# Designing a nanobody against YjcQ

The target is the YjcQ protein from Lysinibacillus.

Target sequence: MNKETIEKRKDLRMHLLIHLYEHYFKNKDKARYLRMKTEDIIADSETELAYKYLVDKGFVKNQSTSSITTLIITVDGIDFLESHILN

Starting nanobody, numbered sequentially along the chain: QVQLVESGGGLVQAGDSLRLSCAASGRTSILSAMAWFRQAPGKEREFVAAIGSSDGSTYYADSVRGRFTISKDNAKNTVNLRMNSLKSEDTAIYYCAAARFGIRGLLRDPSFYVYWGQGTQVTVSS

The predicted pose of the binder on its target:
Amino acid sequence: MNKETIEKRKDLRMHLLIHLYEHYFKNKDKARYLRMKTEDIIADSETELAYKYLVDKGFVKNQSTSSITTLIITVDGIDFLESHILN
Amino acid sequence: QVQLVESGGGLVQAGDSLRLSCAASGRTSILSAMAWFRQAPGKEREFVAAIGSSDGSTYYADSVRGRFTISKDNAKNTVNLRMNSLKSEDTAIYYCAAARFGIRGLLRDPSFYVYWGQGTQVTVSS
């Protein structure tokens, strides 16, 4: 395991969380859930593991069927991003 | 840092072809996906086409499928959009965008892209 791989995994988790944050606040009149095809998440193990990490951490909630996964940032995820970026 | 510069826009007539280019500079090795979006006056920015850097997979909006072709020149870090059979509804500012990660389900979402060019105008007269 090298430093570049660890940094890339950390960067991916942060990028996905930031994307869900922006989705949450930019959808004025629509559901704040992001809808993805489940196959698009499980097709790449690094993506699947990154979302699982965020869910296990309590920063993201998900619901999955065999075809559709919905994802939403939690208040804890919002607080984490805002404190981390502002400091 | 990554900078994107579009070129190739202009005024053409319906039925004409046009080729847009997007040159990426800076730390381009961190990019895994590049895309074209467009924005017509009074409308929201919409997805046109995307290409994954690692696997070369291409994705198109239904409105341009069969008429537009996205391609990448890896040696020059350039992404091209060949636009054939242009219509008046293709009139827009075309933006190049890039993302660090190529996540298939998110390539059509403009909020997923971190780096953006300034845009190039394409005007198709009838």
């Amino acid at each position: 395991m090298n430093k570049e791989t660890i940094e890339k995994r950390k960067d991916l988790r942060m990028h996905l969380l930031i994307h869900l944050y922006e989705h949450y606040f930019k959808n004025k009149d629509k559901a704040r859930y992001l809808r993805m095809k489940t196959e698009d998440i499980i097709a790449d193990s690094e993506t699947e593991l990154a979302y699982k990490y965020l869910v296990d951490k309590g920063f993201v909630k998900n619901q999955s069927t065999s075809s559709i996964t919905t994802l939403i940032i939690t208040v804890d995820g919002i607080d984490f991003l805002e404190s981390h970026i502002l400091n | 840092q990554v900078q994107l510069v579009e070129s190739g826009g202009g005024l053409v007539q319906a039925g004409d072809s046009l080729r847009l280019s997007c040159a990426a500079s800076g730390r381009t090795s961190i990019l895994s996906a590049m895309a074209w979006f467009r924005q017509a006056p009074g409308k929201e920015r919409e997805f046109v086409a995307a290409i994954g850097s690692s696997d070369g997979s291409t994705y198109y909006a239904d409105s341009v499928r069969g008429r537009f072709t996205i391609s990448k020149d890896n040696a020059k870090n350039t992404v091209n959009l060949r636009m054939n059979s242009l219509k008046s509804e293709d009139t827009a500012i075309y933006y190049c965008a890039a993302a660090r990660f190529g996540i298939r389900g998110l390539l059509r979402d403009p909020s997923f892209y971190v780096y953006w060019g300034q845009g190039t105008q394409v005007t198709v007269s009838s």

Every structure and outcome here is computed, and none comes from measurement.

## Trial 1: L to Y at position 106, S to T at position 111

Problem: What do two larger side chains do in the binder's CDR3 loop?

Solution: They are predicted to impair binding severely. In the incumbent, the best design so far, L106 rests against target H19 and M36, and S111 hydrogen-bonds to that histidine. The variant has no reliable placement, perhaps because of crowding.

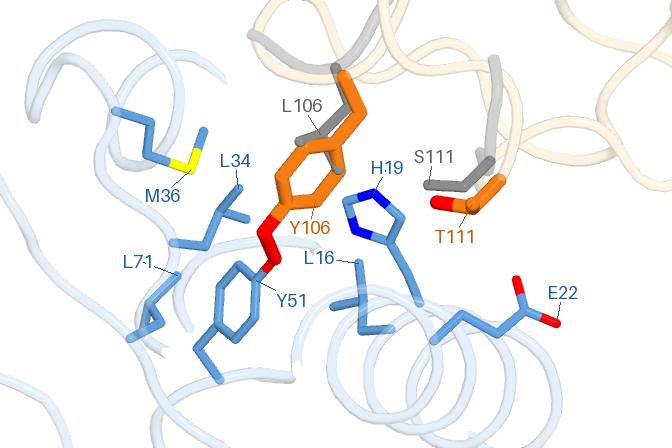
L to Y at position 106 and S to T at position 111 near target H19 and M36, with old side chains gray, new ones orange and target residues blue. Here and below, any dashes link polar atoms that lie close in one sampled model; some don't hold up in repeat predictions, and the text doesn't count them.

## Trial 2: F to L at position 101, G to I at position 105, L to Y at position 106

Problem: How does this hydrophobic reshaping of CDR3 fare?

Solution: It is much less likely to bind, by the model. Binder F101 normally covers K8, D11, L12 and H15 on a target helix, which leucine may do less well. The pose is uncertain, and any of the swaps could be responsible.

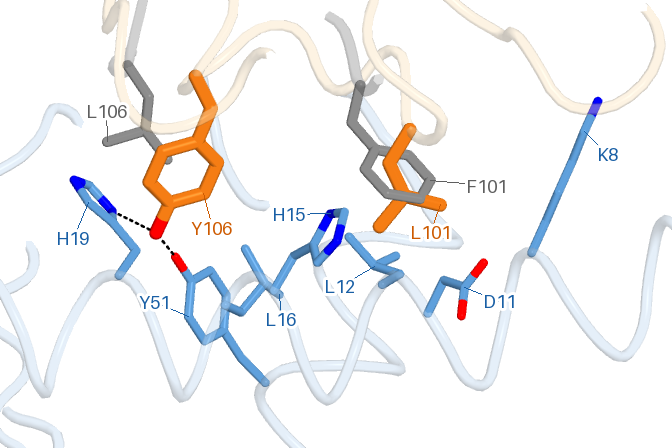
F to L at position 101 and L to Y at position 106, with target L12, H15 and H19.

## Trial 3: I to T at position 103, L to I at position 107, V to E at position 114

Problem: What if CDR3 becomes more polar?

Solution: The change is predicted to be harmless, with no clear gain, so the incumbent stays. Binder I103 touches target L16 and T47; threonine gives up the leucine but hydrogen-bonds to T47, plausibly an even trade. Binder E114 settles against target H15, which valine only grazes. Position 107 makes no lasting contact.

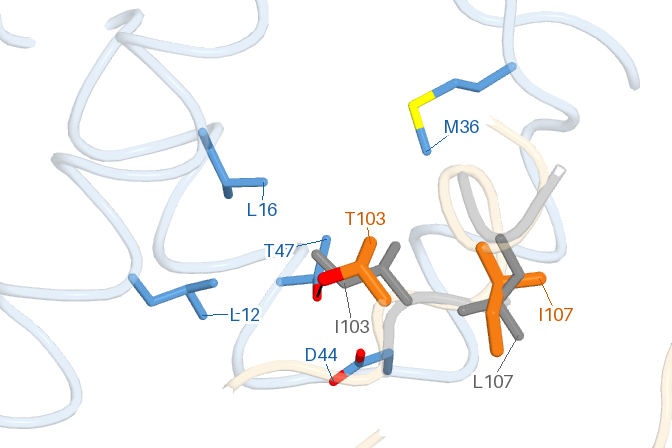
I to T at position 103 and L to I at position 107, with target L16 and T47.

## Trial 4: I to S at position 30, S to G at position 111, V to E at position 114

Problem: What happens when CDR1 and CDR3 change together?

Solution: The variant is predicted to bind more tightly, and all three swaps carry forward. Binder E114 again meets target H15, while position 30 stays off the interface. Yet binder G111 lacks serine's hydrogen bond to target H19, and binder F112 loses contact there too. The contacts do not readily explain the gain.

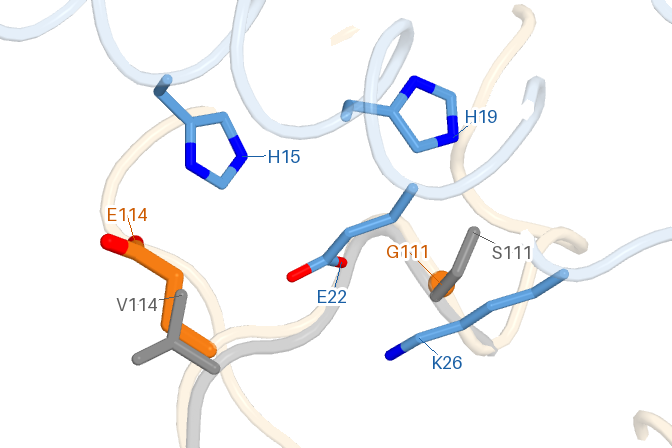
S to G at position 111 and V to E at position 114, with target H15, H19 and E22.

## Trial 5: G to K at position 105, G to N at position 111

Problem: Can two CDR3 glycines take polar side chains?

Solution: The pair is expected to hurt badly. Binder G105 skims target M36 and D40, and binder G111 skims target H19 and E22. Space may be short at either site, though no dependable pose confirms this.

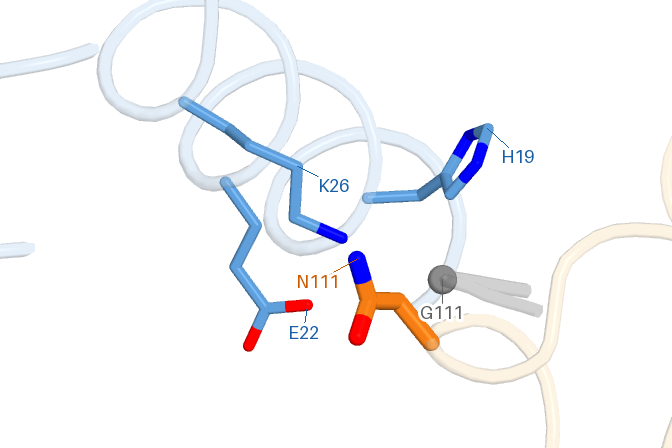
G to N at position 111, with target H19, E22 and K26.

## Trial 6: I to V at position 103, R to G at position 104, D to N at position 109, F to S at position 112

Problem: How does a trimmed CDR3 with fewer charged residues fare?

Solution: It is predicted to bind far more weakly, with no settled pose. The swaps remove binder R104's salt bridge to target D40 and the F112 ring that lies against target H15. They also alter D109, the hydrogen-bond partner of target H19. These losses may add up.

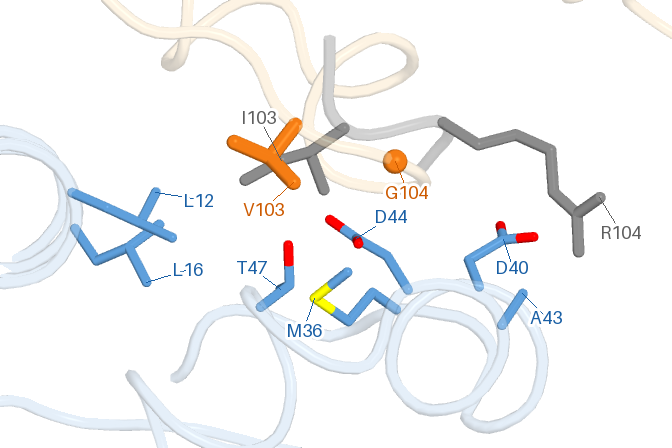
I to V at position 103 and R to G at position 104, with target D40 and T47.

## Trial 7: R to L at position 100, I to S at position 103

Problem: What follows when CDR3 trades a charge for leucine and gains a hydroxyl?

Solution: The combination is predicted to be very harmful. Leucine cannot replace binder R100's salt bridge to target D11, and binder L106 loses target H19. New hydrogen bonds, from binder S103 to target T47 and through the backbone between binder R104 and target D44, apparently do not compensate.

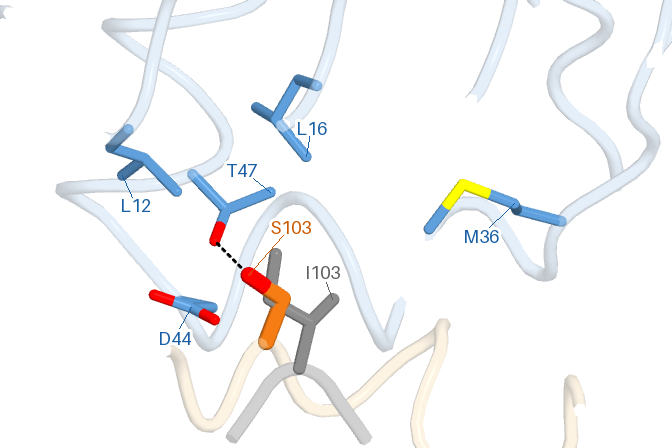
I to S at position 103, with target L16, D44 and T47.

## Trial 8: R to L at position 100, I to L at position 103, G to P at position 105

Problem: How do two leucines and a proline suit CDR3?

Solution: They are expected to hurt greatly, and the complex cannot be placed with confidence. The arginine that pairs with target D11 is gone again, and proline may distort the loop beside target M36 and D40.

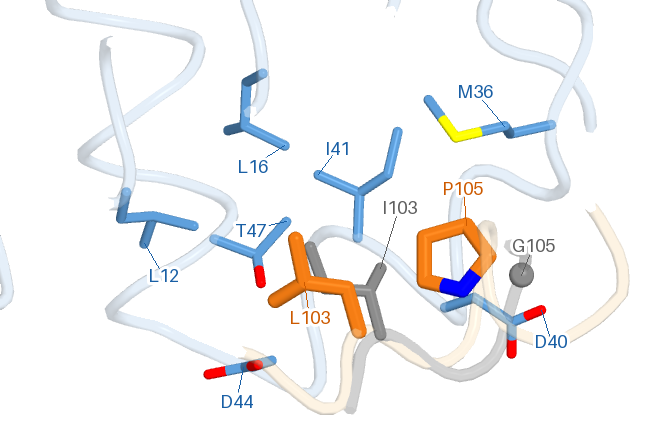
I to L at position 103 and G to P at position 105, with target M36, D40 and T47.

## Trial 9: F to V at position 101, I to P at position 103, D to Q at position 109, E to L at position 114

Problem: What comes of swaps spread along CDR3?

Solution: The variant is far less likely to bind, by the model, and its pose is unresolved. Valine probably covers less of target L12 and H15 than binder F101 does. The other swaps alter the partners of target T47, H19 and H15, so the cause is unclear.

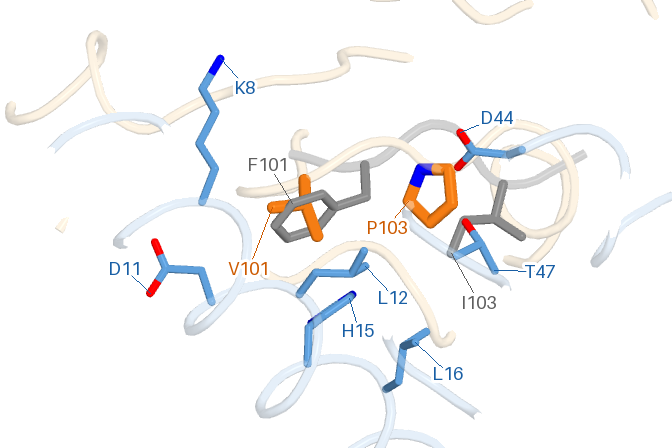
F to V at position 101 and I to P at position 103, with target L12, H15 and T47.

## Trial 10: R to W at position 100, L to E at position 106, D to I at position 109, F to Y at position 112

Problem: What if CDR3's charges and rings are rearranged?

Solution: This is predicted to impair binding sharply, leaving no trustworthy pose. Tryptophan cannot form a salt bridge with target D11, isoleucine's side chain cannot hydrogen-bond to target H19, and glutamate may suit the greasy target M36 poorly.

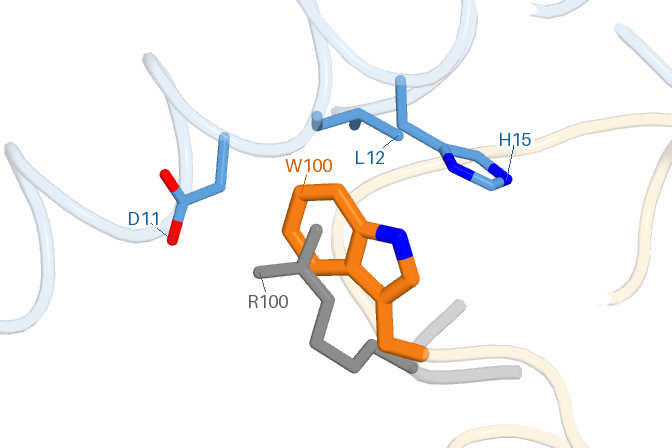
R to W at position 100, laid onto the earlier design's pose, with target D11, L12 and H15.

## Trial 11: F to H at position 101, G to R at position 105

Problem: How do histidine and arginine fare in CDR3?

Solution: The design is predicted to bind much more weakly. A polar ring may match target L12 poorly, and arginine may not fit beside target M36. With the placement uncertain, both remain guesses.

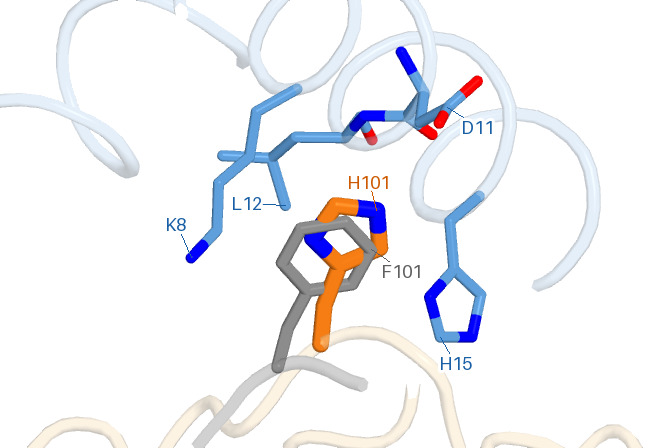
F to H at position 101, with target D11, L12 and H15.

## Trial 12: G to N at position 52, G to A at position 105

Problem: What happens when glycines in CDR2 and CDR3 gain side chains?

Solution: The pair is predicted to improve binding and joins the incumbent. Binder A105 nestles against target M36, D40 and I41, suggesting room for a methyl group where larger residues may not fit. Binder N52 makes no steady contact, though it could act indirectly. The gain comes despite binder R100 losing its salt bridge to target D11.

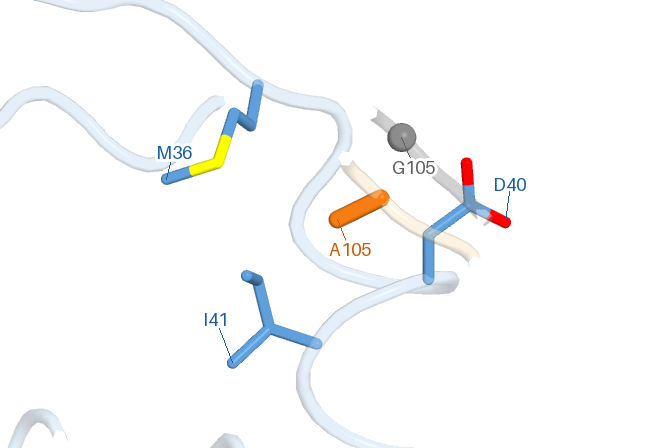
G to A at position 105, with target M36, D40 and I41.

## Trial 13: R to H at position 100, F to Y at position 101, D to Q at position 109, G to D at position 111

Problem: Does a different polar pattern suit CDR3?

Solution: It is predicted to be strongly harmful. Binder D111 gains a salt bridge to target K26, and Q109 reaches target L34 and R35. However, binder H100 and Y101 miss target D11, I103 leaves target T47, and A105 leaves target M36 and D40. Binder R108 pairs with target D40 but nears the like-charged K37. The new contacts seem to cost the established fit.

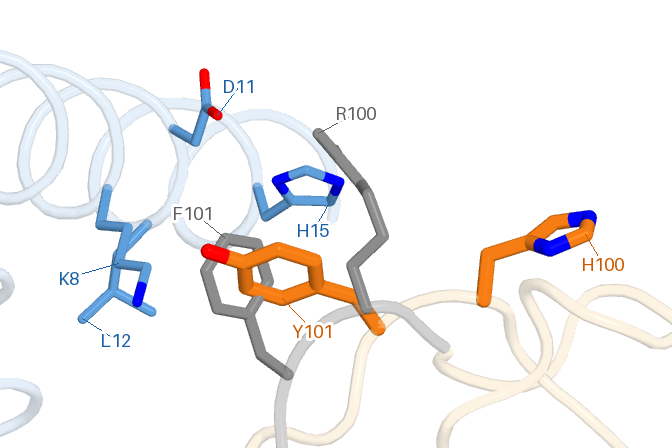
R to H at position 100 and F to Y at position 101, with target D11, L12 and H15.

## Trial 14: G to F at position 102, I to T at position 103

Problem: What does a ring beside a threonine do in CDR3?

Solution: The swaps are expected to help, and both are kept. Binder T103 trades target L12 and L16 for a hydrogen bond to T47, while F102 only brushes target D44 and T47. Binder R100 regains its salt bridge, and R104 gains a backbone hydrogen bond with target D44. The loop may sit better, but neither swap can be credited alone.

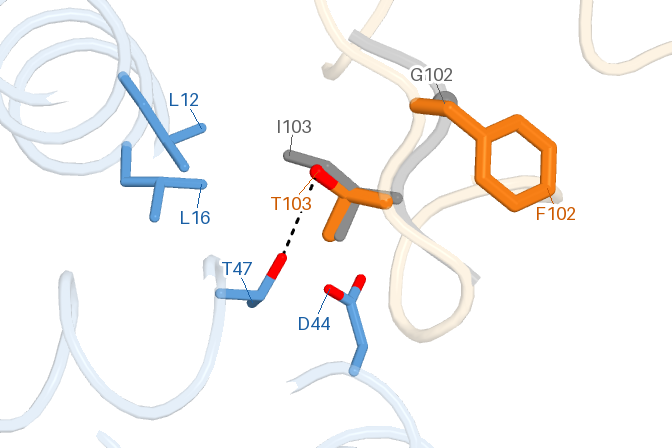
G to F at position 102 and I to T at position 103, with target D44 and T47.

## Trial 15: F to Y at position 102, R to K at position 104

Problem: Do conservative CDR3 swaps matter?

Solution: These are predicted to be roughly neutral, and the incumbent stands. Binder Y102 touches the target as lightly as phenylalanine. Binder K104 forms a salt bridge with target D40, perhaps offsetting the lost bond with target D44 and binder A105's lost contact with D40.

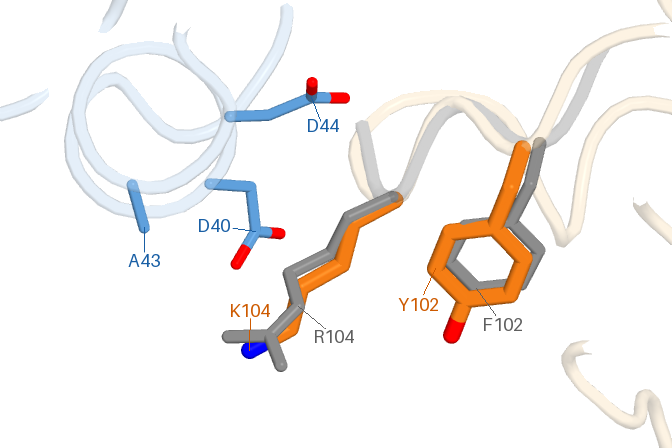
F to Y at position 102 and R to K at position 104, with target D40 and D44.

## Trial 16: S to D at position 32, A to L at position 33, S to T at position 53, S to N at position 54

Problem: What can changes in CDR1 and CDR2 do?

Solution: The variant is more likely to bind, by the model, and becomes the incumbent. Binder D32 forms a salt bridge with target K8, which serine barely reaches. This plausibly contributes, though the other three swaps, without steady contacts, may act indirectly. Binder F112 also gains target L16, while T103 fits less snugly against target T47 but keeps its hydrogen bond.

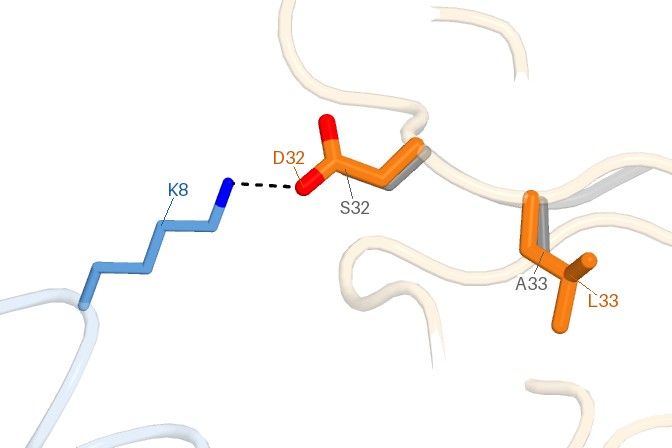
S to D at position 32 and A to L at position 33, with target K8.

## The overall best design

The best design carries the swaps from trials 4, 12, 14 and 16. It is predicted to bind far more tightly than the start, with a confidently modelled interface.

Final sequence: QVQLVESGGGLVQAGDSLRLSCAASGRTSSLDLMAWFRQAPGKEREFVAAINTNDGSTYYADSVRGRFTISKDNAKNTVNLRMNSLKSEDTAIYYCAAARFFTRALLRDPGFYEYWGQGTQVTVSS

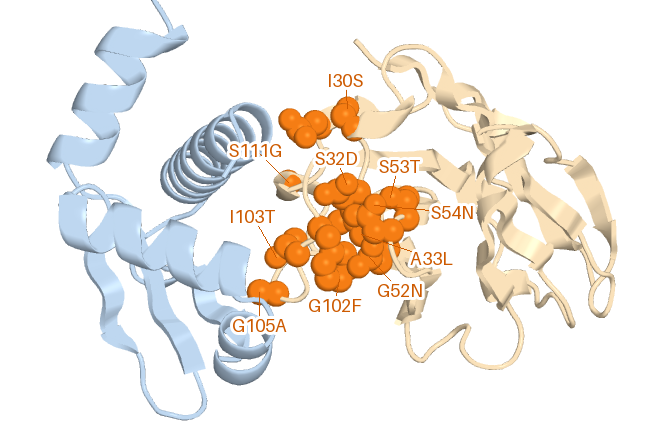
The final complex, with the target pale blue, the binder pale orange and side chains that differ from the start as orange spheres.

## What this target wants

The predictions favor a CDR3 that lays hydrophobic side chains along the target's helix: F101 against L12 and H15, F112 against H15 and L16, and L106 between H19 and the strand residue M36.

Around this core, they favor complementary charges: binder D32 for target K8, R100 for target D11, and arginine or lysine at 104 for target D40. Binder T103 and D109 supply hydrogen bonds to target T47 and H19, and E114 rests against target H15.

They favor small residues at binder positions 105 (alanine) and 111 (glycine). They disfavor designs with anything larger than alanine at 105 or serine at 111, or with replacements for R100, F101, L106, D109 or F112. Because every trial combines swaps, these single-position preferences remain inferences.